Substitutions in a nanobody directed at an actinomycete serine/threonine protein kinase

The starting design was a 116-residue nanobody that lay across strands and adjoining loops of its target, a serine/threonine protein kinase from Actinomycetes, or possibly one domain of it. All structures and binding outcomes described here were computed, not measured. Numbering is sequential along each chain.

Target sequence: MNFLKKALAVGCATAAALAVTPATGNAASSPIAACGGGSYHQIDSHKLGNVATVYLLYNGTTNCVVTWRTNPGNPIRLLAAIAKQKSSGSIGPYINDDDKYTTYAGPVKVDAPGTCIDWGGGVTLNGVWTVWYDGPSHCG

Starting design: QLQLVESGGGLVQAGGSMRLSCAASGSVKNHLMGWHRQAPGKQRELVAAIIHDHLLLDDSVKGRFTISRDNTKNTVYLQMNSLKVEDTAVYYCARFSYAAGRFAYWGQGTQVTVSS

This is the structural model for those sequences.
Amino acid sequence: MNFLKKALAVGCATAAALAVTPATGNAASSPIAACGGGSYHQIDSHKLGNVATVYLLYNGTTNCVVTWRTNPGNPIRLLAAIAKQKSSGSIGPYINDDDKYTTYAGPVKVDAPGTCIDWGGGVTLNGVWTVWYDGPSHCG
Amino acid sequence: QLQLVESGGGLVQAGGSMRLSCAASGSVKNHLMGWHRQAPGKQRELVAAIIHDHLLLDDSVKGRFTISRDNTKNTVYLQMNSLKVEDTAVYYCARFSYAAGRFAYWGQGTQVTVSS
């Protein structure tokens, strides 16, 4: 698997992206646009060194994670991951996107109104595969 | 304080198999647990990680290594198959700290040597 999937998701007008107006000048220039735009807004983020940022976005119903590179370029491994707490209290299943990308991994999404999530991401940082996770959190 | 103790390392022929164990003095359930390795002169690198039903494997070991755990024994395993000379390293068990935002609890390591 390679970078072609992300180039289409980032730079191409999709039916999902047509529900959301991209920012002027770039069709997929932001984590909000990657999540489908509309009422999505950032509620948290975590920097993976200076190479990428894991963004958590929310639209009132759906949590969306993207891991976005600081400087797009030759494909590197990126991970975006999310899971919600089940009614039993356990976390899972995870929904993830783990592949080599030029710009970002994701979007990955769960509907978790009033429910806790785990979220996280990863990037190759200085030649070393590096991951980060948070949770259970964002339980609203 | 949390202690992690690795075992199961040693000498193995290329193409062979080995299972590493990591005994924790506390719970491994609901924690992000990982195996890292460090070859001579190289940075320590994440090889495999597990949280709940989510498994992460480094590209260099996909299809050859598997990570698992036994929550009742507070033990994490790394099953290594089709071993290569380049898998030679000290292997460390670790637990992620959400407060620190990194793997922060480490074992002392176990040596794996793969001979040709």

In the binder's CDR2, Ile51, His52, His54 and Leu56 covered target Leu79, Ile91, Tyr94, Asn96, Val131 and Tyr133. Leu32 in CDR1 also met target Tyr133, while Phe96 and Tyr98 in CDR3 lay along target Trp132 to Gly135. Framework residues reached target Arg77, Val128 and Val131. Each candidate was made from and compared with the baseline, the best design up to that point.

Within the binder, Asp53Leu decreased predicted affinity for the target. The aspartate had only grazed target Pro93 and Tyr94, and the candidate could not be placed with confidence. This loop edge may prefer a small polar neighbour, although such light contact did not explain the loss.

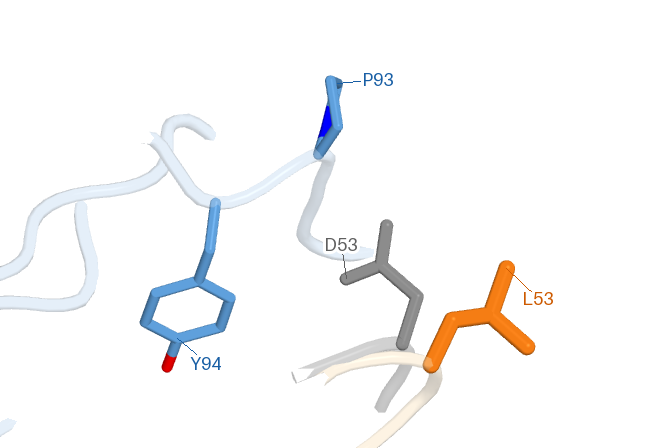
Asp53Leu overlaid on the earlier pose, with the old side chain in gray, the new one in orange, and target Pro93 and Tyr94 in blue. These views use one predicted model apiece and draw its polar contacts as dashes; only those that persist from model to model count as bonds in the text.

With Leu56Val + Phe96Val, modelled binding suffered. Binder Leu56 had rested against target Leu79, Val131 and Tyr133, and binder Phe96 against target Trp132. No reliable pose emerged. The shorter valines may have left these hydrophobic surfaces uncovered, but their effects could not be separated.

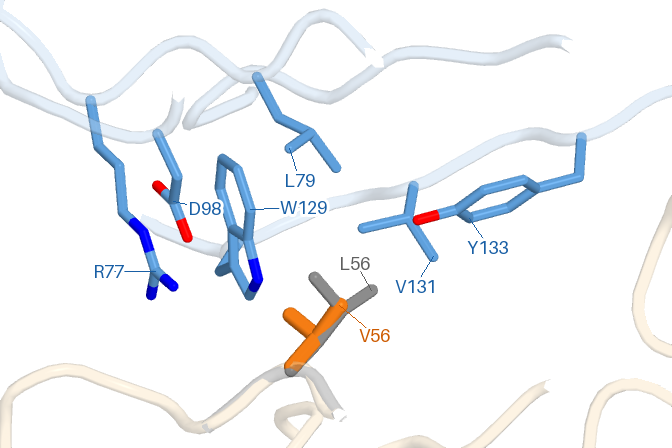
Leu56Val overlaid on the earlier pose, near target Leu79, Val131 and Tyr133.

The predicted effect of His54Leu was strongly favorable, and this candidate became the baseline. Leucine kept the histidine's packing against target Tyr94 and Asn96 but gave up its packing and hydrogen bond with target Tyr133. That tyrosine instead gained contact with binder Ile51 and a backbone hydrogen bond with binder Asn30, while binder Leu46 reached target Trp129. A nonaromatic, hydrophobic side chain seemed to let the surrounding interface settle more closely.

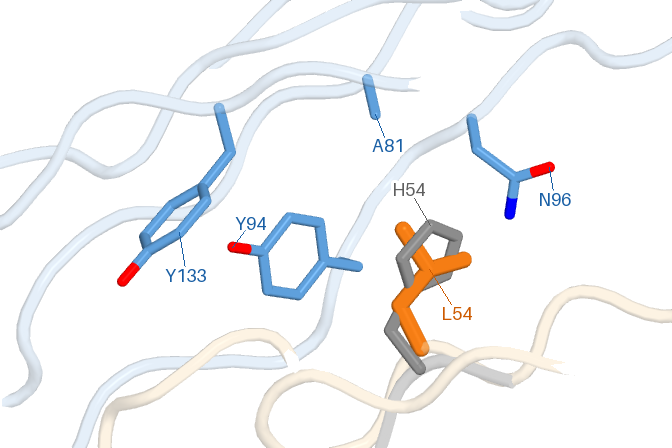
His54Leu with target Ala81, Tyr94, Asn96 and Tyr133.

The computed outcome for Phe96Tyr, compared with the baseline, was a loss. Phenylalanine had packed against target Trp132 and Tyr133. Tyrosine kept the former contact and exchanged the latter for a hydrogen bond to that residue's backbone. Binder Leu54 and Tyr98 gained contacts, but binder Asn30 and Ile51 lost theirs with target Tyr133, suggesting that accommodating the hydroxyl cost more than it returned.

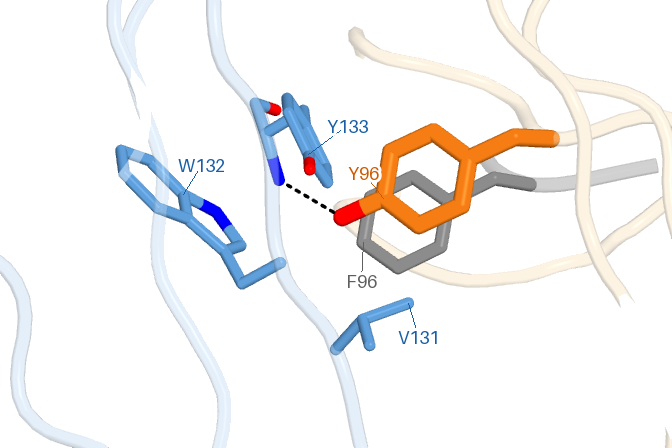
Phe96Tyr with target Val131, Trp132 and Tyr133.

If Leu32Ile were made, the prediction indicated, binding would be severely compromised. The leucine had leaned on target Tyr133, and its isomer yielded no dependable pose. Since the two are similarly hydrophobic, side-chain shape probably mattered here.

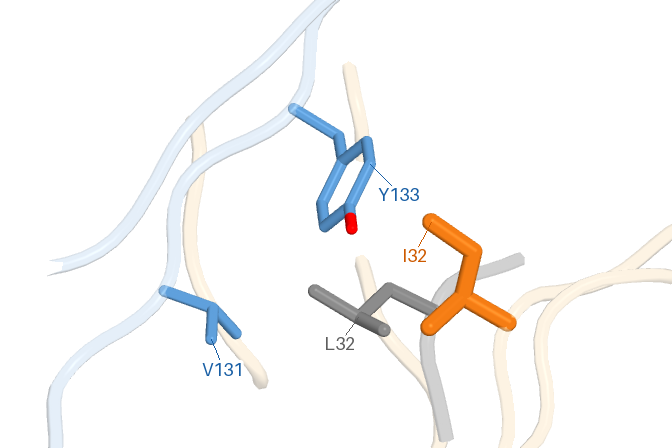
Leu32Ile with target Val131 and Tyr133.

His31Tyr + Tyr98Trp was predicted to benefit binding, and both substitutions were carried forward. Binder position 31 only brushed target Tyr133 before and after. At position 98, packing against target Asp134 gave way to marginal contact with target Tyr133 and Asp134, and binder Asn30 lost its backbone hydrogen bond. The contacts did not explain the gain, and neither substitution could be credited alone.

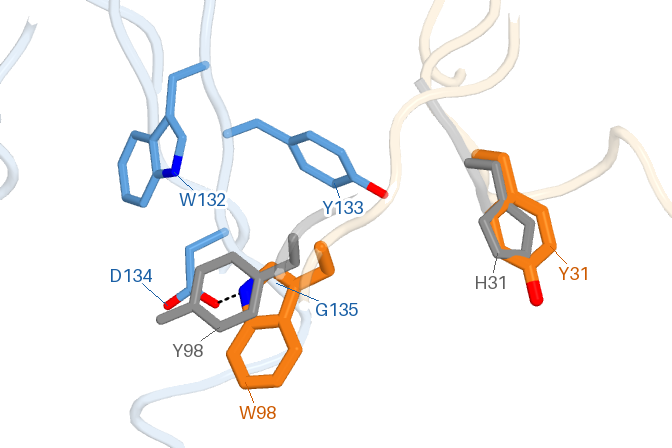
His31Tyr + Tyr98Trp with target Trp132, Tyr133, Asp134 and Gly135.

The Leu32Tyr substitution sharply decreased the binder's predicted affinity. The leucine had packed against target Tyr133, whereas the tyrosine candidate had no convincing placement. Together with the isoleucine result, this suggested a closely fitted site that accepted neither altered branching nor a larger ring.

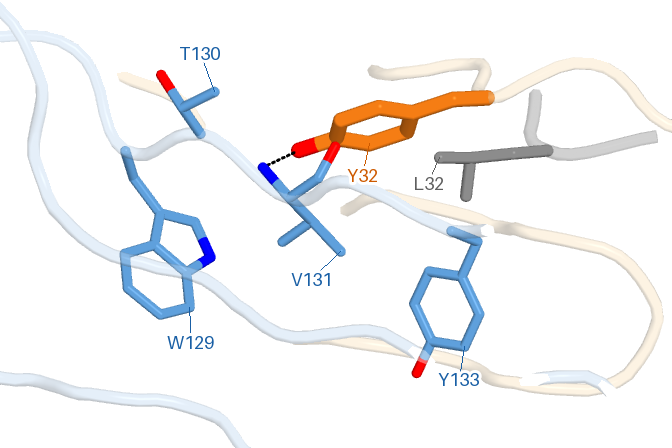
Leu32Tyr with target Trp129, Val131 and Tyr133.

With Leu54Phe + Asp58Val, computed binding suffered greatly. Binder Leu54 had sat against target Tyr94 and Asn96, while binder Asp58 had scarcely reached target Arg77 and Trp129. The new complex was too uncertain to show whether the added ring, the lost charge or both were responsible.

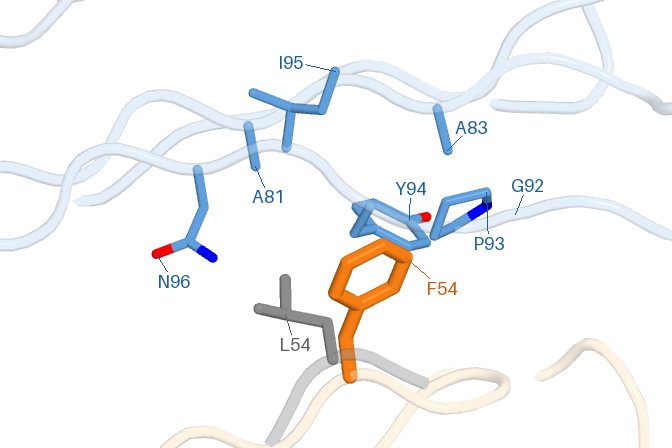
Leu54Phe overlaid on the earlier pose, near target Ala81, Pro93, Tyr94 and Asn96.

For Leu54Phe alone, the predicted effect was strongly unfavorable, again without a trustworthy pose. This substitution was therefore sufficient for a large loss, with no change at binder position 58. A rigid ring probably fitted poorly where leucine had met target Tyr94 and Asn96, so hydrophobicity alone did not appear to be enough.

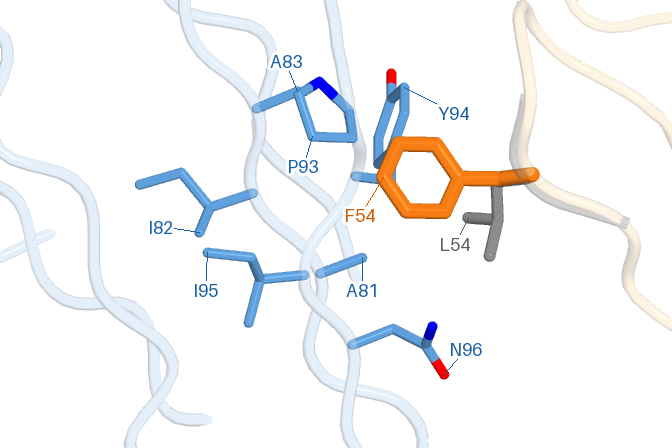
Leu54Phe overlaid on the earlier pose, near target Ala81, Ile82, Tyr94 and Asn96.

Against the baseline, the modelled outcome for Trp98His was a gain, and the histidine was retained. Where tryptophan had only skimmed target Tyr133 and Asp134, histidine hydrogen-bonded to target Tyr133 and packed against it and Gly135. The backbone hydrogen bond between binder Asn30 and target Tyr133 also returned. The smaller polar ring apparently suited this strand end better.

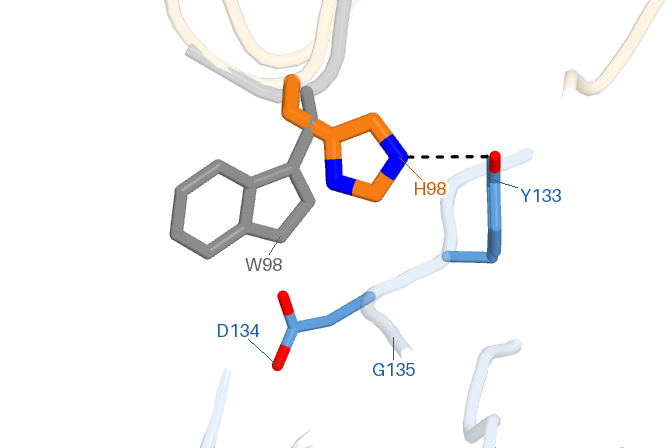
Trp98His with target Tyr133, Asp134 and Gly135.

If Asp53Ile were introduced, binding would be expected to weaken greatly. In this baseline, the aspartate packed against target Pro93 and hydrogen-bonded to the backbone of target Tyr94. An isoleucine side chain cannot form that bond, which may explain why the candidate found no well-defined position on the target.

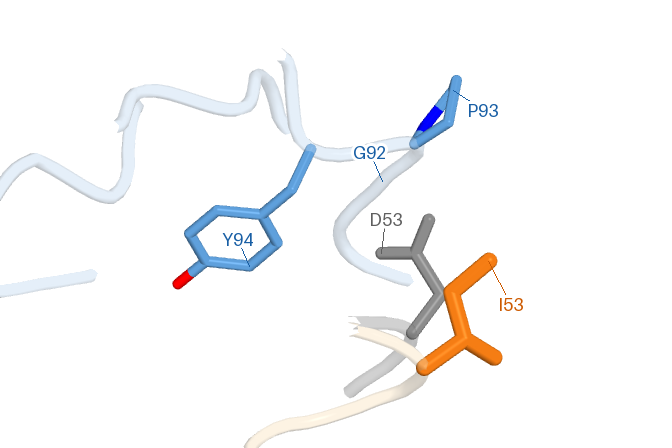
Asp53Ile overlaid on the earlier pose, beside target Gly92, Pro93 and Tyr94.

Leu54Met was predicted to be roughly neutral for binding, so the baseline kept its leucine. Methionine preserved the contacts with target Tyr94 and Asn96 and also reached target Ala81, without evident benefit. A flexible hydrophobic chain could presumably adapt to a space that suited the histidine and phenylalanine rings less well.

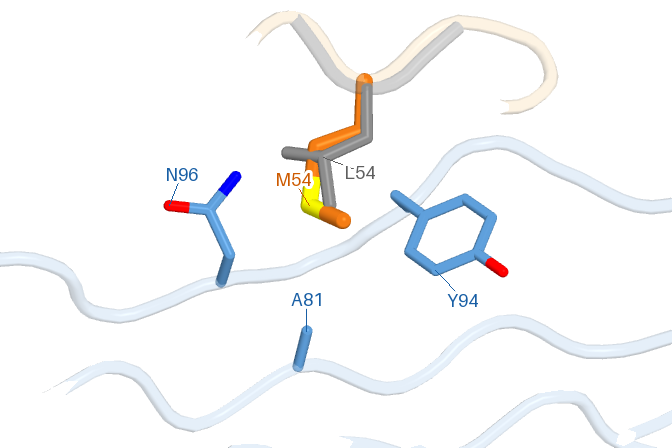
Leu54Met with target Ala81, Tyr94 and Asn96.

Within the binder, Leu32Tyr + Leu54Lys greatly decreased computed affinity and left the pose unresolved. Binder Leu32 had provided packing and a backbone hydrogen bond with target Tyr133, and binder Leu54 had covered target Tyr94 and Asn96. Burying a lysine charge is generally costly, but Leu32Tyr had already caused a large predicted loss on an earlier baseline, so the lysine's share was unknown.

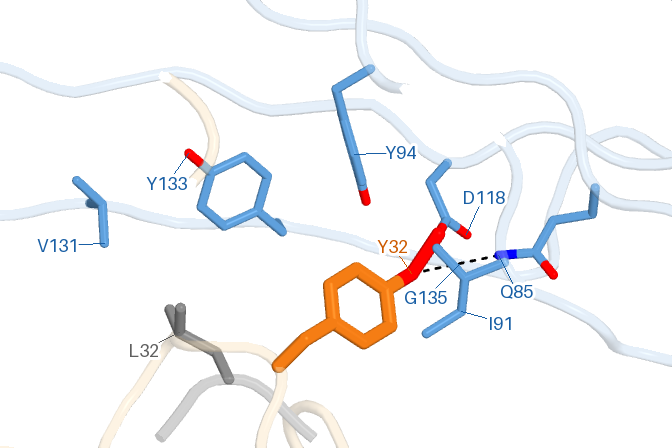
Leu32Tyr with target residues including Tyr94, Val131 and Tyr133.

In the case of Asp53Tyr, predicted binding suffered heavily. Tyrosine made no consistent contact in place of the aspartate's hold on target Pro93 and the Tyr94 backbone. Binder His52 also parted from target Tyr94, and binder Leu56 from target Trp129. The aspartate may thus have helped to position its CDR2 neighbours.

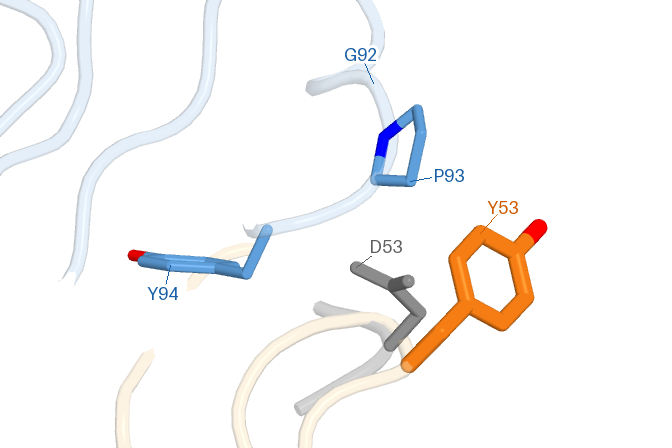
Asp53Tyr with target Gly92, Pro93 and Tyr94.

The modelled effect of Leu57Tyr + Phe96Ile was strongly unfavorable for binding. Binder position 57 kept its backbone hydrogen bond to target Arg77, while position 96 stayed against target Tyr133 but lost target Trp132. Removal of the aromatic ring was a plausible cause, although the pair did not isolate it.

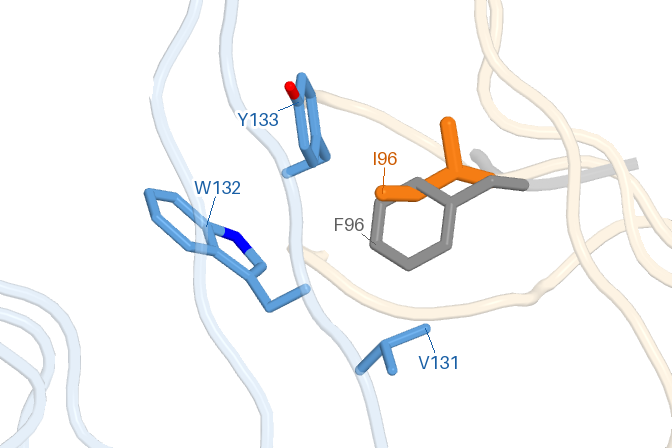
Phe96Ile with target Val131, Trp132 and Tyr133.

The predicted outcome for Phe96Leu, relative to the baseline, was a large loss. Leucine still touched target Trp132 and Tyr133, and binder Asp59 gained a salt bridge with target Arg77, so the contacts alone did not account for it. A flat phenyl ring may pack against these aromatic residues better than an aliphatic chain can.

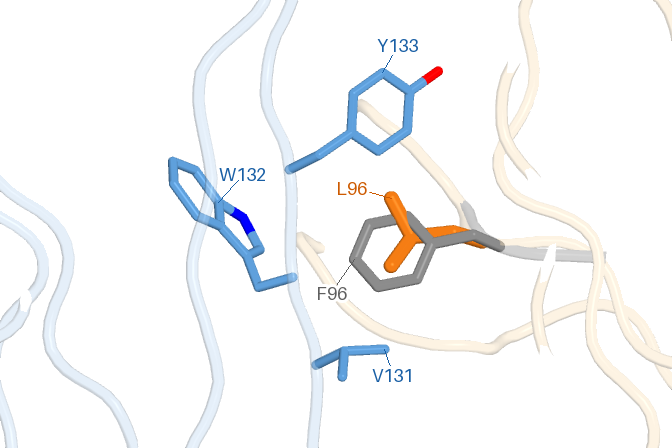
Phe96Leu with target Val131, Trp132 and Tyr133.

If Tyr31Asp + Leu57Tyr were made, binding would be expected to improve, and this candidate became the baseline. Binder position 31 remained at the fringe of target Tyr133, and position 57 retained its backbone hydrogen bond to target Arg77. These unchanged contacts neither explained the gain nor assigned it to either substitution. The result did add to the suspicion that Phe96Ile had driven the earlier paired loss.

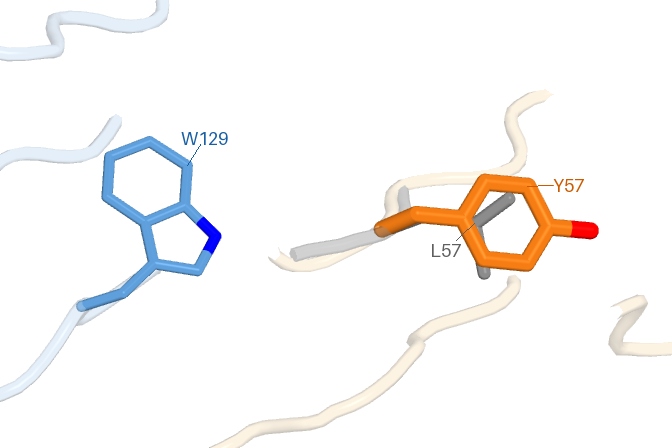
Leu57Tyr with target Trp129.

That candidate was the best overall, with a confidently modelled interface and far better predicted binding than the starting design. It differed from the start by His31Asp + His54Leu + Leu57Tyr + Tyr98His.

Final design: QLQLVESGGGLVQAGGSMRLSCAASGSVKNDLMGWHRQAPGKQRELVAAIIHDLLLYDDSVKGRFTISRDNTKNTVYLQMNSLKVEDTAVYYCARFSHAAGRFAYWGQGTQVTVSS

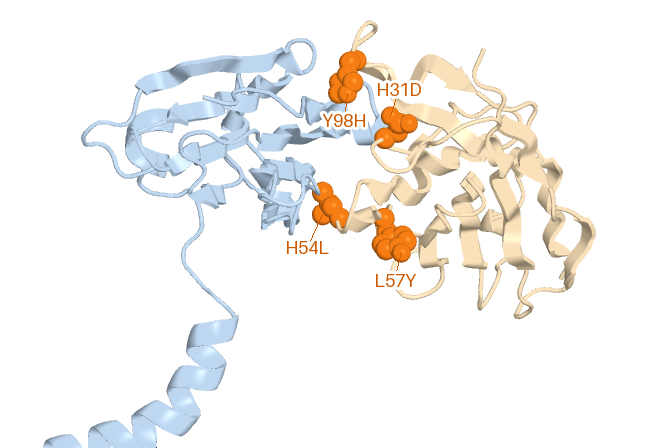
The final complex, with the target in pale blue, the binder in pale orange, and side chains that differ from the start as orange spheres.

Overall, the predictions favored a binder fitted closely around target Tyr94, Trp132 and Tyr133. On the binder, they favored leucine at position 32 against target Tyr133, phenylalanine at 96 against target Trp132 and Tyr133, and leucine or methionine at 54 against target Tyr94 and Asn96. Polar side chains were preferred beside this hydrophobic core: aspartate at binder position 53, bonding to the target Tyr94 backbone, and histidine at 98, bonding to target Tyr133. Binder Asp31 and Tyr57 were supported only as a pair. The changes to avoid in the binder were isoleucine or tyrosine at 32, bulky hydrophobic residues at 53, rings at 54, and aliphatic residues or an added hydroxyl at 96. In the core, predicted binding appeared to depend more on matching shape than on added bulk or an extra hydrogen bond.